The surface covered by this nanobody was a largely hydrophobic patch of helices, edged by loops and a few acidic side chains, on a STAS domain-containing protein from Gammaproteobacteria.

Target sequence: MSISSDLNNNALVIHIEEEFNFHCQAEFRQAYEEKIQSDTSGITIDFLRTRYIDSASLGMMLILREYVGKHCQAQENRIELVNCTRDVIEILRVTNFEKLFLLK

Starting nanobody: EVQLVESGGGTVQPGGSLRLSCEVSGTNFREDPVGWDRQAPGKQRELVATIFPLGVKLYADSVKGRFAISRDKDKNTVYLEMNNLKPEDTAVYYCDVIYRPSGSRYFTKSWGQGTQVTVSS

Folding the sequences together gives this model.
């Protein structure tokens, strides 16, 4: 399965697959760009299925953060990351992403 | 095996400029996030600027518009151009790289030995 997203009640949830890497760039961009509206008020990235992320995916997350800040009601510093494994959490912490995103 | 060698520190007057350089070896420099942290006396080490893959740059709010990070992938070197320096920028500046060690599922962060920047009138 590829990256998918759902927009419900002005909240967007993006579902990442088992590997979040450079090859996901177009699908990840499309998942939010097609669905974010000016009144979108919440953004969540769901890592439930995700077991691996690379450094390019960190860059892609930062690009989403910039996009959110320019295009909708959601605040760029309140994008939620949910269902992260310990391995993913450790990567996010060593890169200081806990200061840029909300780890839940 | 990972080595980071900083240079370019010194003493300048308020409003002055400095350019820091850091040569990074022992990692995949082209794709690993690289950047600069700093630590002022009595304070915790803080992020100053980082370059991520895809050309994404992060800056601390306190340095936005005054500092510019860049890298030369062919020379394995990351730079920090510091302009309009203020006394509060006085700190030891550490080059850093975030990389995945061989055989590891995790990223780790390594720092160099640091270079002193002092801004005084």
């Amino acid at each position: 399965m590829s990256i998918s997203s759902d927009l419900n009640n002005n909240a967007l949830v993006i579902h990442i697959e088992e590997e979040f890497n450079f090859h996901c760039q177009a699908e990840f961009r499309q998942a939010y760009e097609e669905k974010i509206q000016s009144d979108t008020s919440g953004i969540t990235i769901d890592f439930l299925r995700t077991r691996y992320i690379d450094s390019a995916s960190l860059g892609m997350m930062l690009i989403l953060r910039e996009y959110v800040g320019k295009h909708c009601q959601a605040q760029e510093n309140r994008i939620e990351l949910v269902n992260c494994t310990r391995d993913v959490i450790e990567i996010l912490r060593v890169t200081n992403f806990e200061k840029l995103f909300l780890l839940k | 095996e990972v080595q980071l060698v900083e240079s370019g520190g010194g003493t300048v007057q308020p409003g002055g400029s400095l350019r820091l350089s850091c040569e990074v070896s022992g990692t995949n420099f082209r794709e690993d996030p690289v950047g600069w942290d700093r630590q002022a006396p009595g304070k915790q080490r803080e992020l100053v600027a980082t370059i991520f893959p895809l050309g994404v740059k992060l800056y601390a709010d306190s340095v936005k518009g005054r500092f510019a990070i860049s890298r030369d992938k062919d020379k394995n070197t990351v730079y920090l151009e510091m302009n309009n320096l203020k006394p509060e920028d006085t700190a030891v500046y550490y080059c850093d790289v975030i990389y995945r060690p061989s055989g590891s599922r995790y990223f780790t962060k390594s720092w160099g030995q640091g270079t002193q920047v002092t801004v005084s009138s």

Every structure and binding outcome here was computed, and none was measured. Numbering runs sequentially along each chain, without an antibody scheme. Each variant was built on the working design, meaning the best so far, and compared with it.

With lysine in place of Arg100 in CDR3, predicted affinity decreased. The arginine had rested against the target's Tyr52 and hydrogen-bonded to the backbone of its Ile53, whereas lysine made no lasting contact. Positive charge alone was apparently not enough, and the swap was dropped.

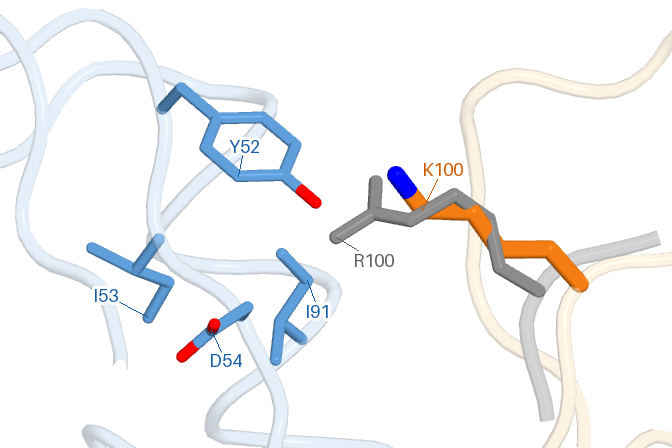
Lysine (orange) in place of Arg100 (gray), with target residues Tyr52, Ile53, Asp54 and Ile91 in blue. The close-ups each come from a single predicted structure, whose polar contacts are dashed; the discussion ignores those that don't recur across predictions.

The binder bearing lysine in place of Phe52 and glutamine in place of Phe107 was predicted to engage the target far less tightly. In CDR2, Phe52 had lain against the target's Leu58, Leu62 and Phe97, while Phe107 in CDR3 had covered its Asp54, Ser55 and Ile91. Polar groups probably suited these greasy surfaces poorly, but no reliable pose emerged and neither swap could be singled out.

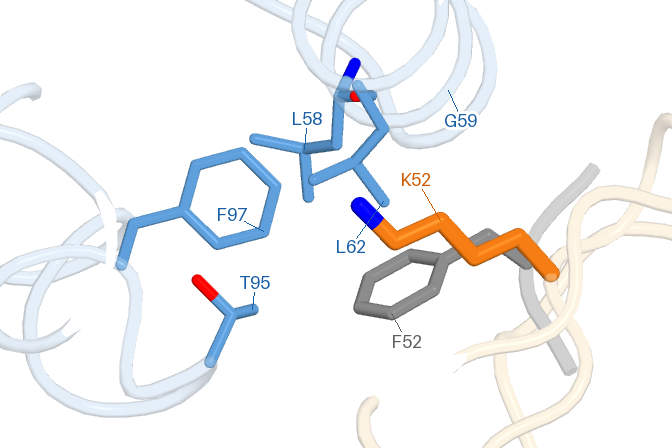
Lysine in place of Phe52, laid onto the earlier design's pose, near target Leu58, Leu62 and Phe97.

With glutamate in place of Pro53 and glycine in place of Phe107, the binder badly underperformed the working design in the prediction. Pro53 had sat on the target's Ser55 and Ala56. The pair put a charge there and removed the side chain covering target Ile91. Either might have done the damage, and the model could not place this variant with confidence.

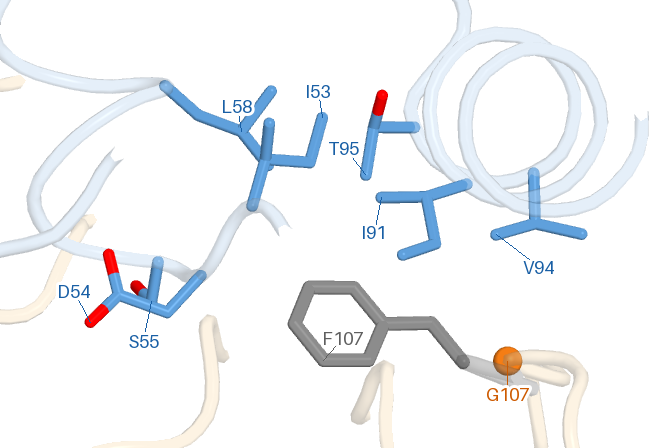
Glycine in place of Phe107, near target Asp54, Ser55 and Ile91.

Carrying alanine in place of Pro33 in CDR1, the modelled complex appeared more stable. Proline had pressed on the target's Ser55, which alanine only grazed. The binder's Phe52 gained target Gly59 and its Leu54 traded target Phe22 for Ala56, while its Glu31 lost a backbone hydrogen bond to Ser55. The smaller residue may have let the loops settle differently. This became the working design.

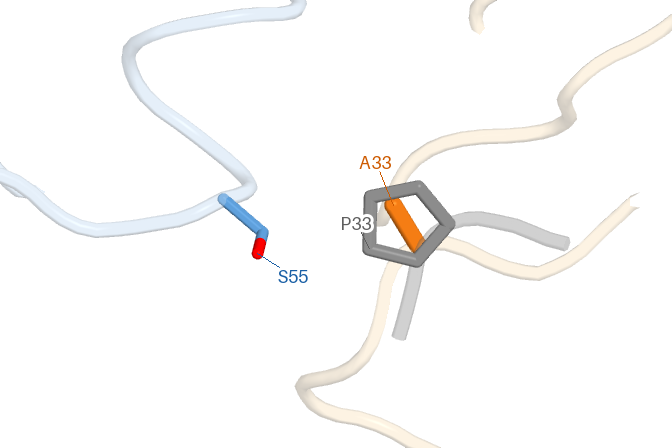
Alanine in place of Pro33, beside target Ser55.

Leucine in place of Ile98 in CDR3 lowered the predicted affinity. Both side chains leaned on the target's Thr95. Elsewhere, the binder's Phe107 picked up target Ile53 and its Arg105 left target Asp87. These small shifts did not clearly explain the decline, and isoleucine stayed.

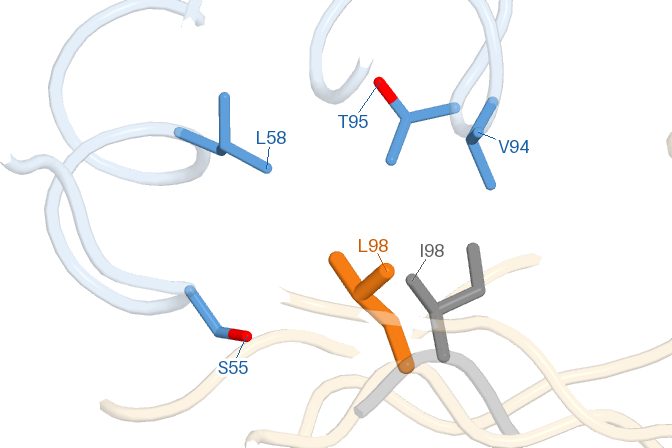
Leucine in place of Ile98, near target Ser55, Val94 and Thr95.

A variant with leucine in place of Phe52 and phenylalanine in place of Tyr106 was expected to hold the target much less tightly. The Phe52 ring had spanned the target's Leu58, Gly59, Leu62 and Phe97, whereas Tyr106 in CDR3 had only brushed target Ile91. That made the lost ring the likelier cause, though there was no trustworthy pose and the swaps were not separated.

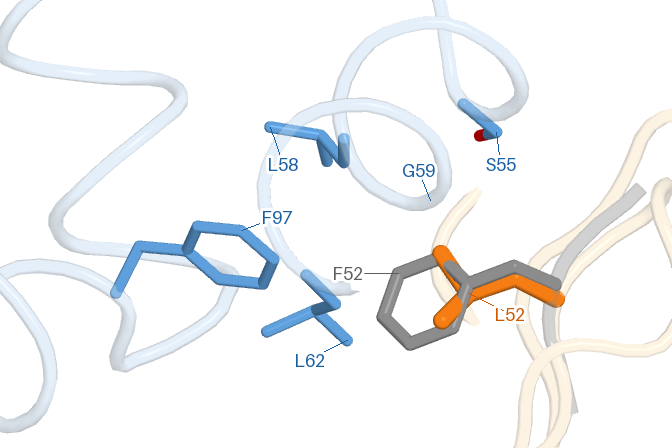
Leucine in place of Phe52, near target Leu58, Gly59, Leu62 and Phe97.

The binder with valine in place of both Phe52 and Leu58 fell far short of the working design in the calculation. Its own Leu58 had reached the target's Leu100, next to the patch beneath Phe52. Shortening both CDR2 side chains plausibly left that hydrophobic area underfilled, but again no dependable pose was found.

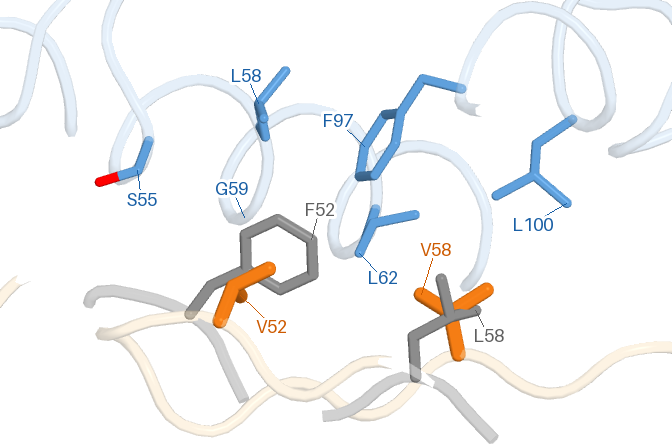
Valines in place of binder Phe52 and Leu58, near target Leu58, Leu62, Phe97 and Leu100.

With threonine in place of Arg100, the modelled complex looked far less stable. Threonine scarcely reached the target's Tyr52 and lost the hydrogen bond to the backbone of its Ile53. Binder Leu54 and Arg105 also slipped off target Ala56 and Asp87, respectively, and gains at binder Glu31 and Phe107 evidently did not compensate. A short polar side chain seemed a poor fit against this target loop.

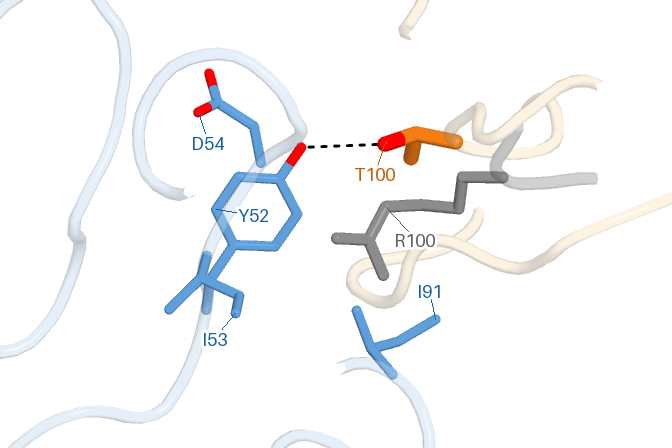
Threonine in place of Arg100, near target Tyr52, Ile53 and Asp54.

Predicted affinity was maintained with leucine in place of Phe107. Leucine kept the target's Asp54 and Ile91 but gave up its Ser55 and Val94. Meanwhile, the backbone of binder Ile98 gained a hydrogen bond to Ser55, and binder Leu54 regained target Phe22. Gains and losses seemed to cancel, so the working design was unchanged.

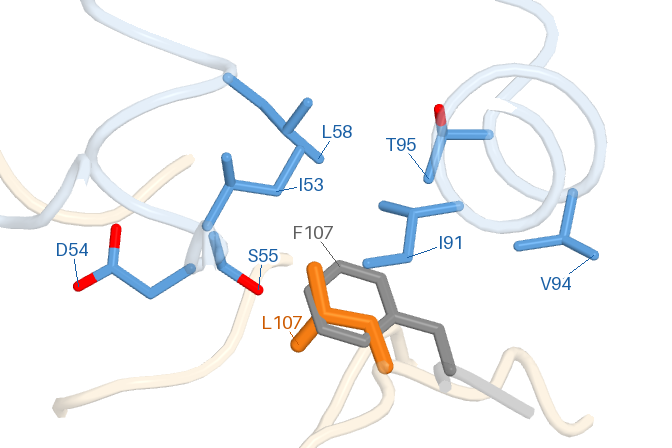
Leucine in place of Phe107, near target Asp54, Ser55, Ile91 and Val94.

The binder bearing leucine in place of both Ile98 and Phe107 was predicted to engage the target more tightly. Leu98 shifted from the target's Thr95 to its Ile91 and made a backbone hydrogen bond to its Ser55, while Leu107 covered target Ile53, Asp54 and Ile91. Binder Ala33 also bonded to Ser55 through its backbone, and framework Leu47 reached target Asn96, although Arg100 stopped leaning on target Tyr52.

Separately, these swaps had been unfavorable and neutral, so the gain belonged to the combination. Removing the bulky ring may have made room for Leu98 and for the binder's backbone to approach Ser55. Both were carried forward.

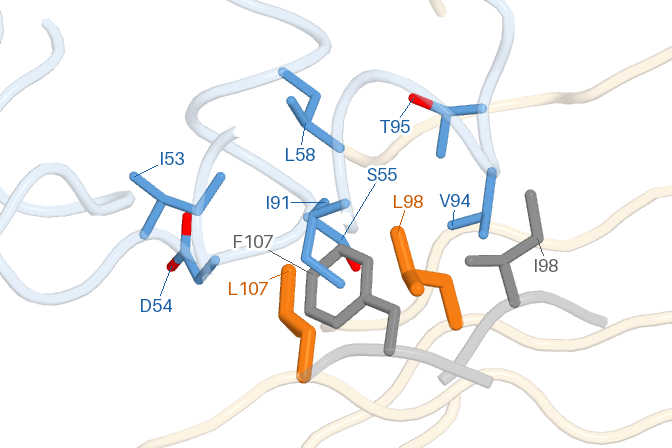
Leucines in place of Ile98 and Phe107, near target Ile53, Ser55, Ile91 and Thr95.

With proline in place of Val56 and arginine in place of Tyr106, the binder was computed to outbind the working design. Proline in CDR2 covered the same target residues as valine, namely Gly59, Leu62 and Ile63. Tyrosine had rested on target Tyr52 and Asp87, and arginine instead formed a salt bridge with that aspartate. Binder Leu54 added target Met60, and binder Leu58 added target Leu62 and Phe97, though Leu98 left target Ile91. A stiffer loop and the new charge pair could each have helped, and both swaps were kept.

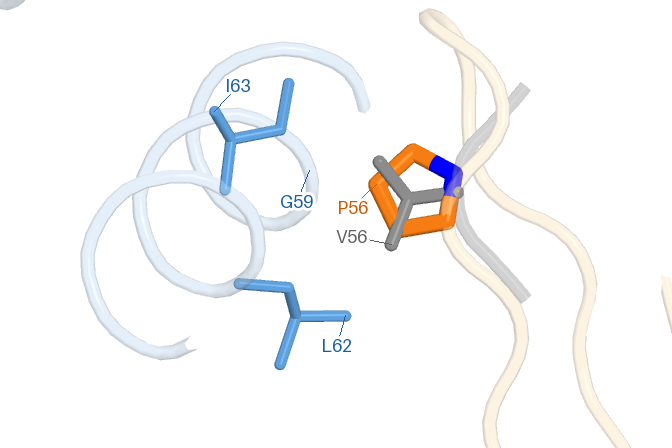
Proline in place of Val56, near target Gly59, Leu62 and Ile63.

Carrying proline in place of Ala33 and phenylalanine in place of Leu107, the predicted complex appeared much less stable. Both restored starting residues pressed on the target's Ser55, and the backbone hydrogen bond from position 33 disappeared, consistent with proline having no amide hydrogen to donate. Binder Leu47 lost target Thr95 and Asn96, and Phe52 lost target Gly59. New polar contacts from binder Arg100 and Arg106 did not rescue the pair.

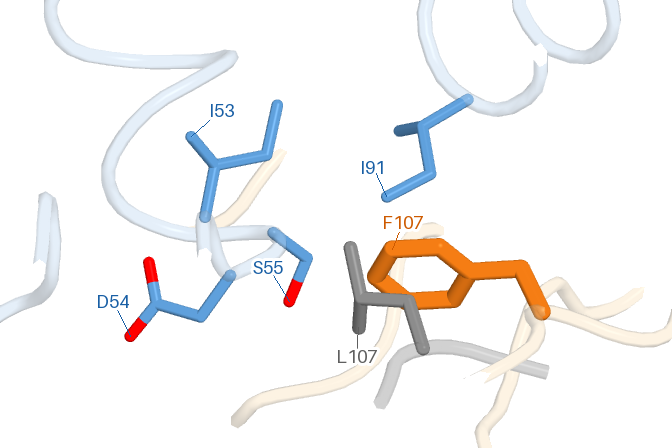
Phenylalanine in place of Leu107, near target Ile53, Asp54, Ser55 and Ile91.

Computed affinity decreased with isoleucine in place of Pro53. Isoleucine kept the target's Ala56 and reached its Phe22, but left its Ser55. The backbone hydrogen bond from binder Leu98 to that serine vanished, while one from binder Glu31 appeared. The branched side chain may have disturbed the fit around Ser55, and proline stayed.

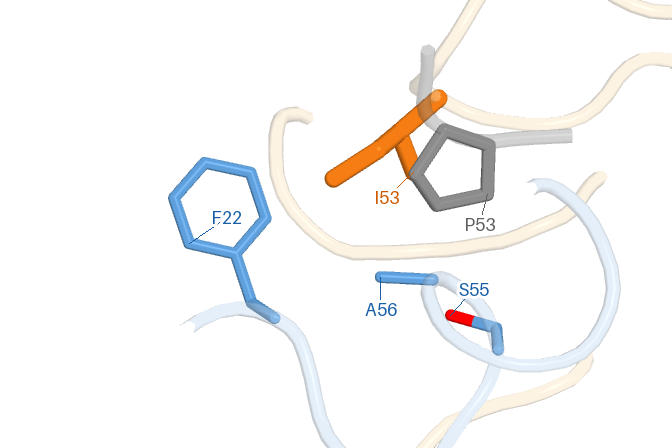
Isoleucine in place of Pro53, near target Phe22, Ser55 and Ala56.

The binder bearing methionine in place of both Pro53 and Leu107 was expected to bind about as tightly as the working design. Met53 reached target Phe22 while keeping Ser55 and Ala56, and its backbone hydrogen-bonded to Ser55, as did that of binder Asp32. Against that, Met107 lost target Ile53, binder Leu54 lost target Ile63, and Leu98 lost its bond to Ser55. It looked like an even trade and was not adopted.

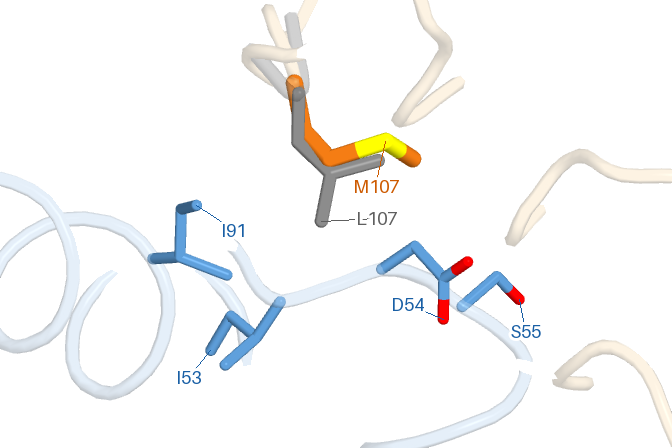
Methionine in place of Leu107, near target Ile53, Asp54 and Ile91.

The binder with isoleucine in place of Phe52 underperformed the working design by a wide predicted margin. Isoleucine still met the target's Leu58 and Phe97 but missed its Gly59 and Leu62. Nearby, binder Pro53 lost target Ala56, and binder Leu54 exchanged target Met60 and Ile63 for Ala56 and Gly59. Made alone, this swap suggested that hydrophobicity was insufficient and that the broad ring helped seat CDR2.

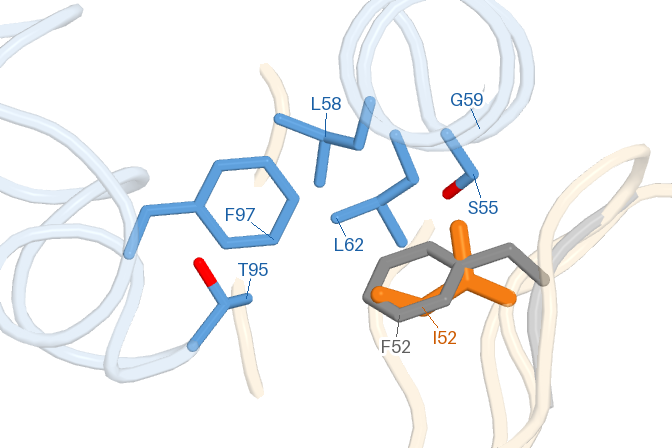
Isoleucine in place of Phe52, near target Leu58, Gly59, Leu62 and Phe97.

With tryptophan in place of Pro56, the modelled complex appeared far less stable. The indole kept the target's Leu62 and reached its Glu66, but abandoned its Gly59 and Ile63. It was probably too large to nestle against the helix as proline had.

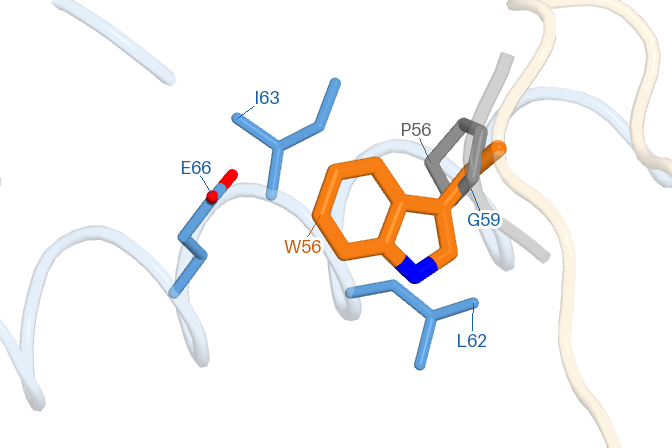
Tryptophan in place of Pro56, near target Gly59, Leu62, Ile63 and Glu66.

Predicted affinity dropped sharply with isoleucine in place of Pro56 and phenylalanine in place of Leu107. Isoleucine touched the same target residues as proline, and phenylalanine added target Ser55 to those leucine had covered. The only contact lost was a salt bridge from binder Arg100 to target Glu19, which hardly explained so large a fall. Neither swap was kept.

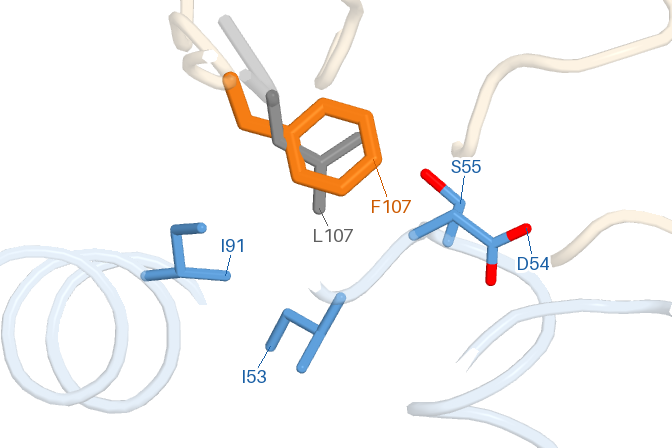
Phenylalanine in place of Leu107, with target Ile53, Asp54, Ser55 and Ile91.

The binder bearing isoleucine in place of Arg100 and valine in place of Thr108 was predicted to hold the target about as tightly as the working design. Isoleucine stayed against the target's Asp54 but lost the salt bridge to its Glu19 and the hydrogen bond to its Ile53 backbone. Neither residue at binder position 108 made lasting contact, while Leu98 regained target Ile91. Nonpolar packing may have offset the lost polar bonds, so arginine looked dispensable in this setting. With no gain, the pair was left out.

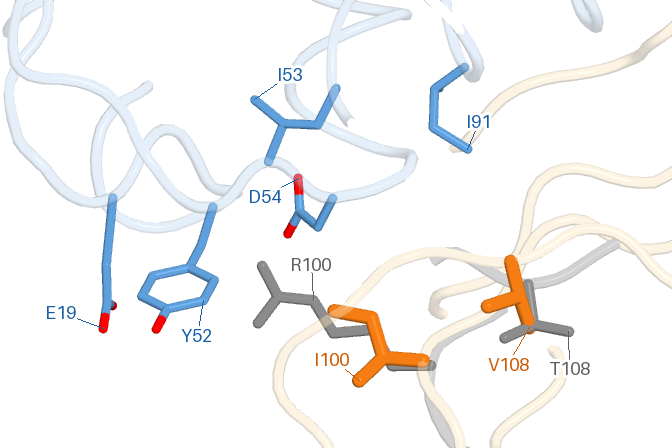
Isoleucine in place of Arg100 and valine in place of Thr108, near target Glu19, Tyr52, Ile53 and Asp54.

The best design overall carried Ala33, Pro56, Leu98, Arg106 and Leu107. It was predicted to bind far better than the starting nanobody, and its interface was modelled with confidence.

Final sequence: EVQLVESGGGTVQPGGSLRLSCEVSGTNFREDAVGWDRQAPGKQRELVATIFPLGPKLYADSVKGRFAISRDKDKNTVYLEMNNLKPEDTAVYYCDVLYRPSGSRRLTKSWGQGTQVTVSS

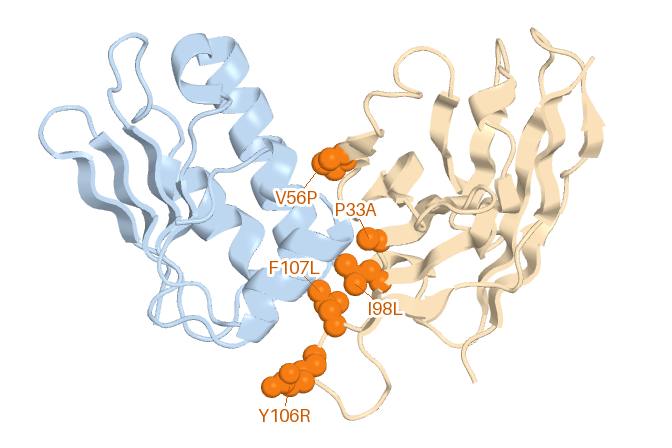
The final complex, with the target pale blue, the binder pale orange and side chains that differ from the start as orange spheres.

Against this target, the predictions favored a close hydrophobic fit from CDR2. Binder Phe52 spanned target Leu58, Gly59, Leu62 and Phe97, and every variant replacing it fared much worse. Around it, compact prolines at binder positions 53 and 56 lay against the helix, while leucines at 54 and 58 reached toward target Phe22 and Leu100, respectively.

Near target Ser55, the models preferred alanine at binder position 33 and leucines at 98 and 107 together, an arrangement that allowed backbone hydrogen bonds to the serine and kept target Ile91 covered. At the acidic rim, the favored design paired Arg100 and Arg105 with target Glu19, and Arg106 with target Asp87, although position 100 also tolerated isoleucine alongside Val108.

The predictions argued against lysine or threonine at binder position 100, isoleucine at 53, tryptophan at 56 and giving up the ring at 52. They also discouraged restoring phenylalanine at 107 once Leu98 was present, though that was only tried alongside other swaps.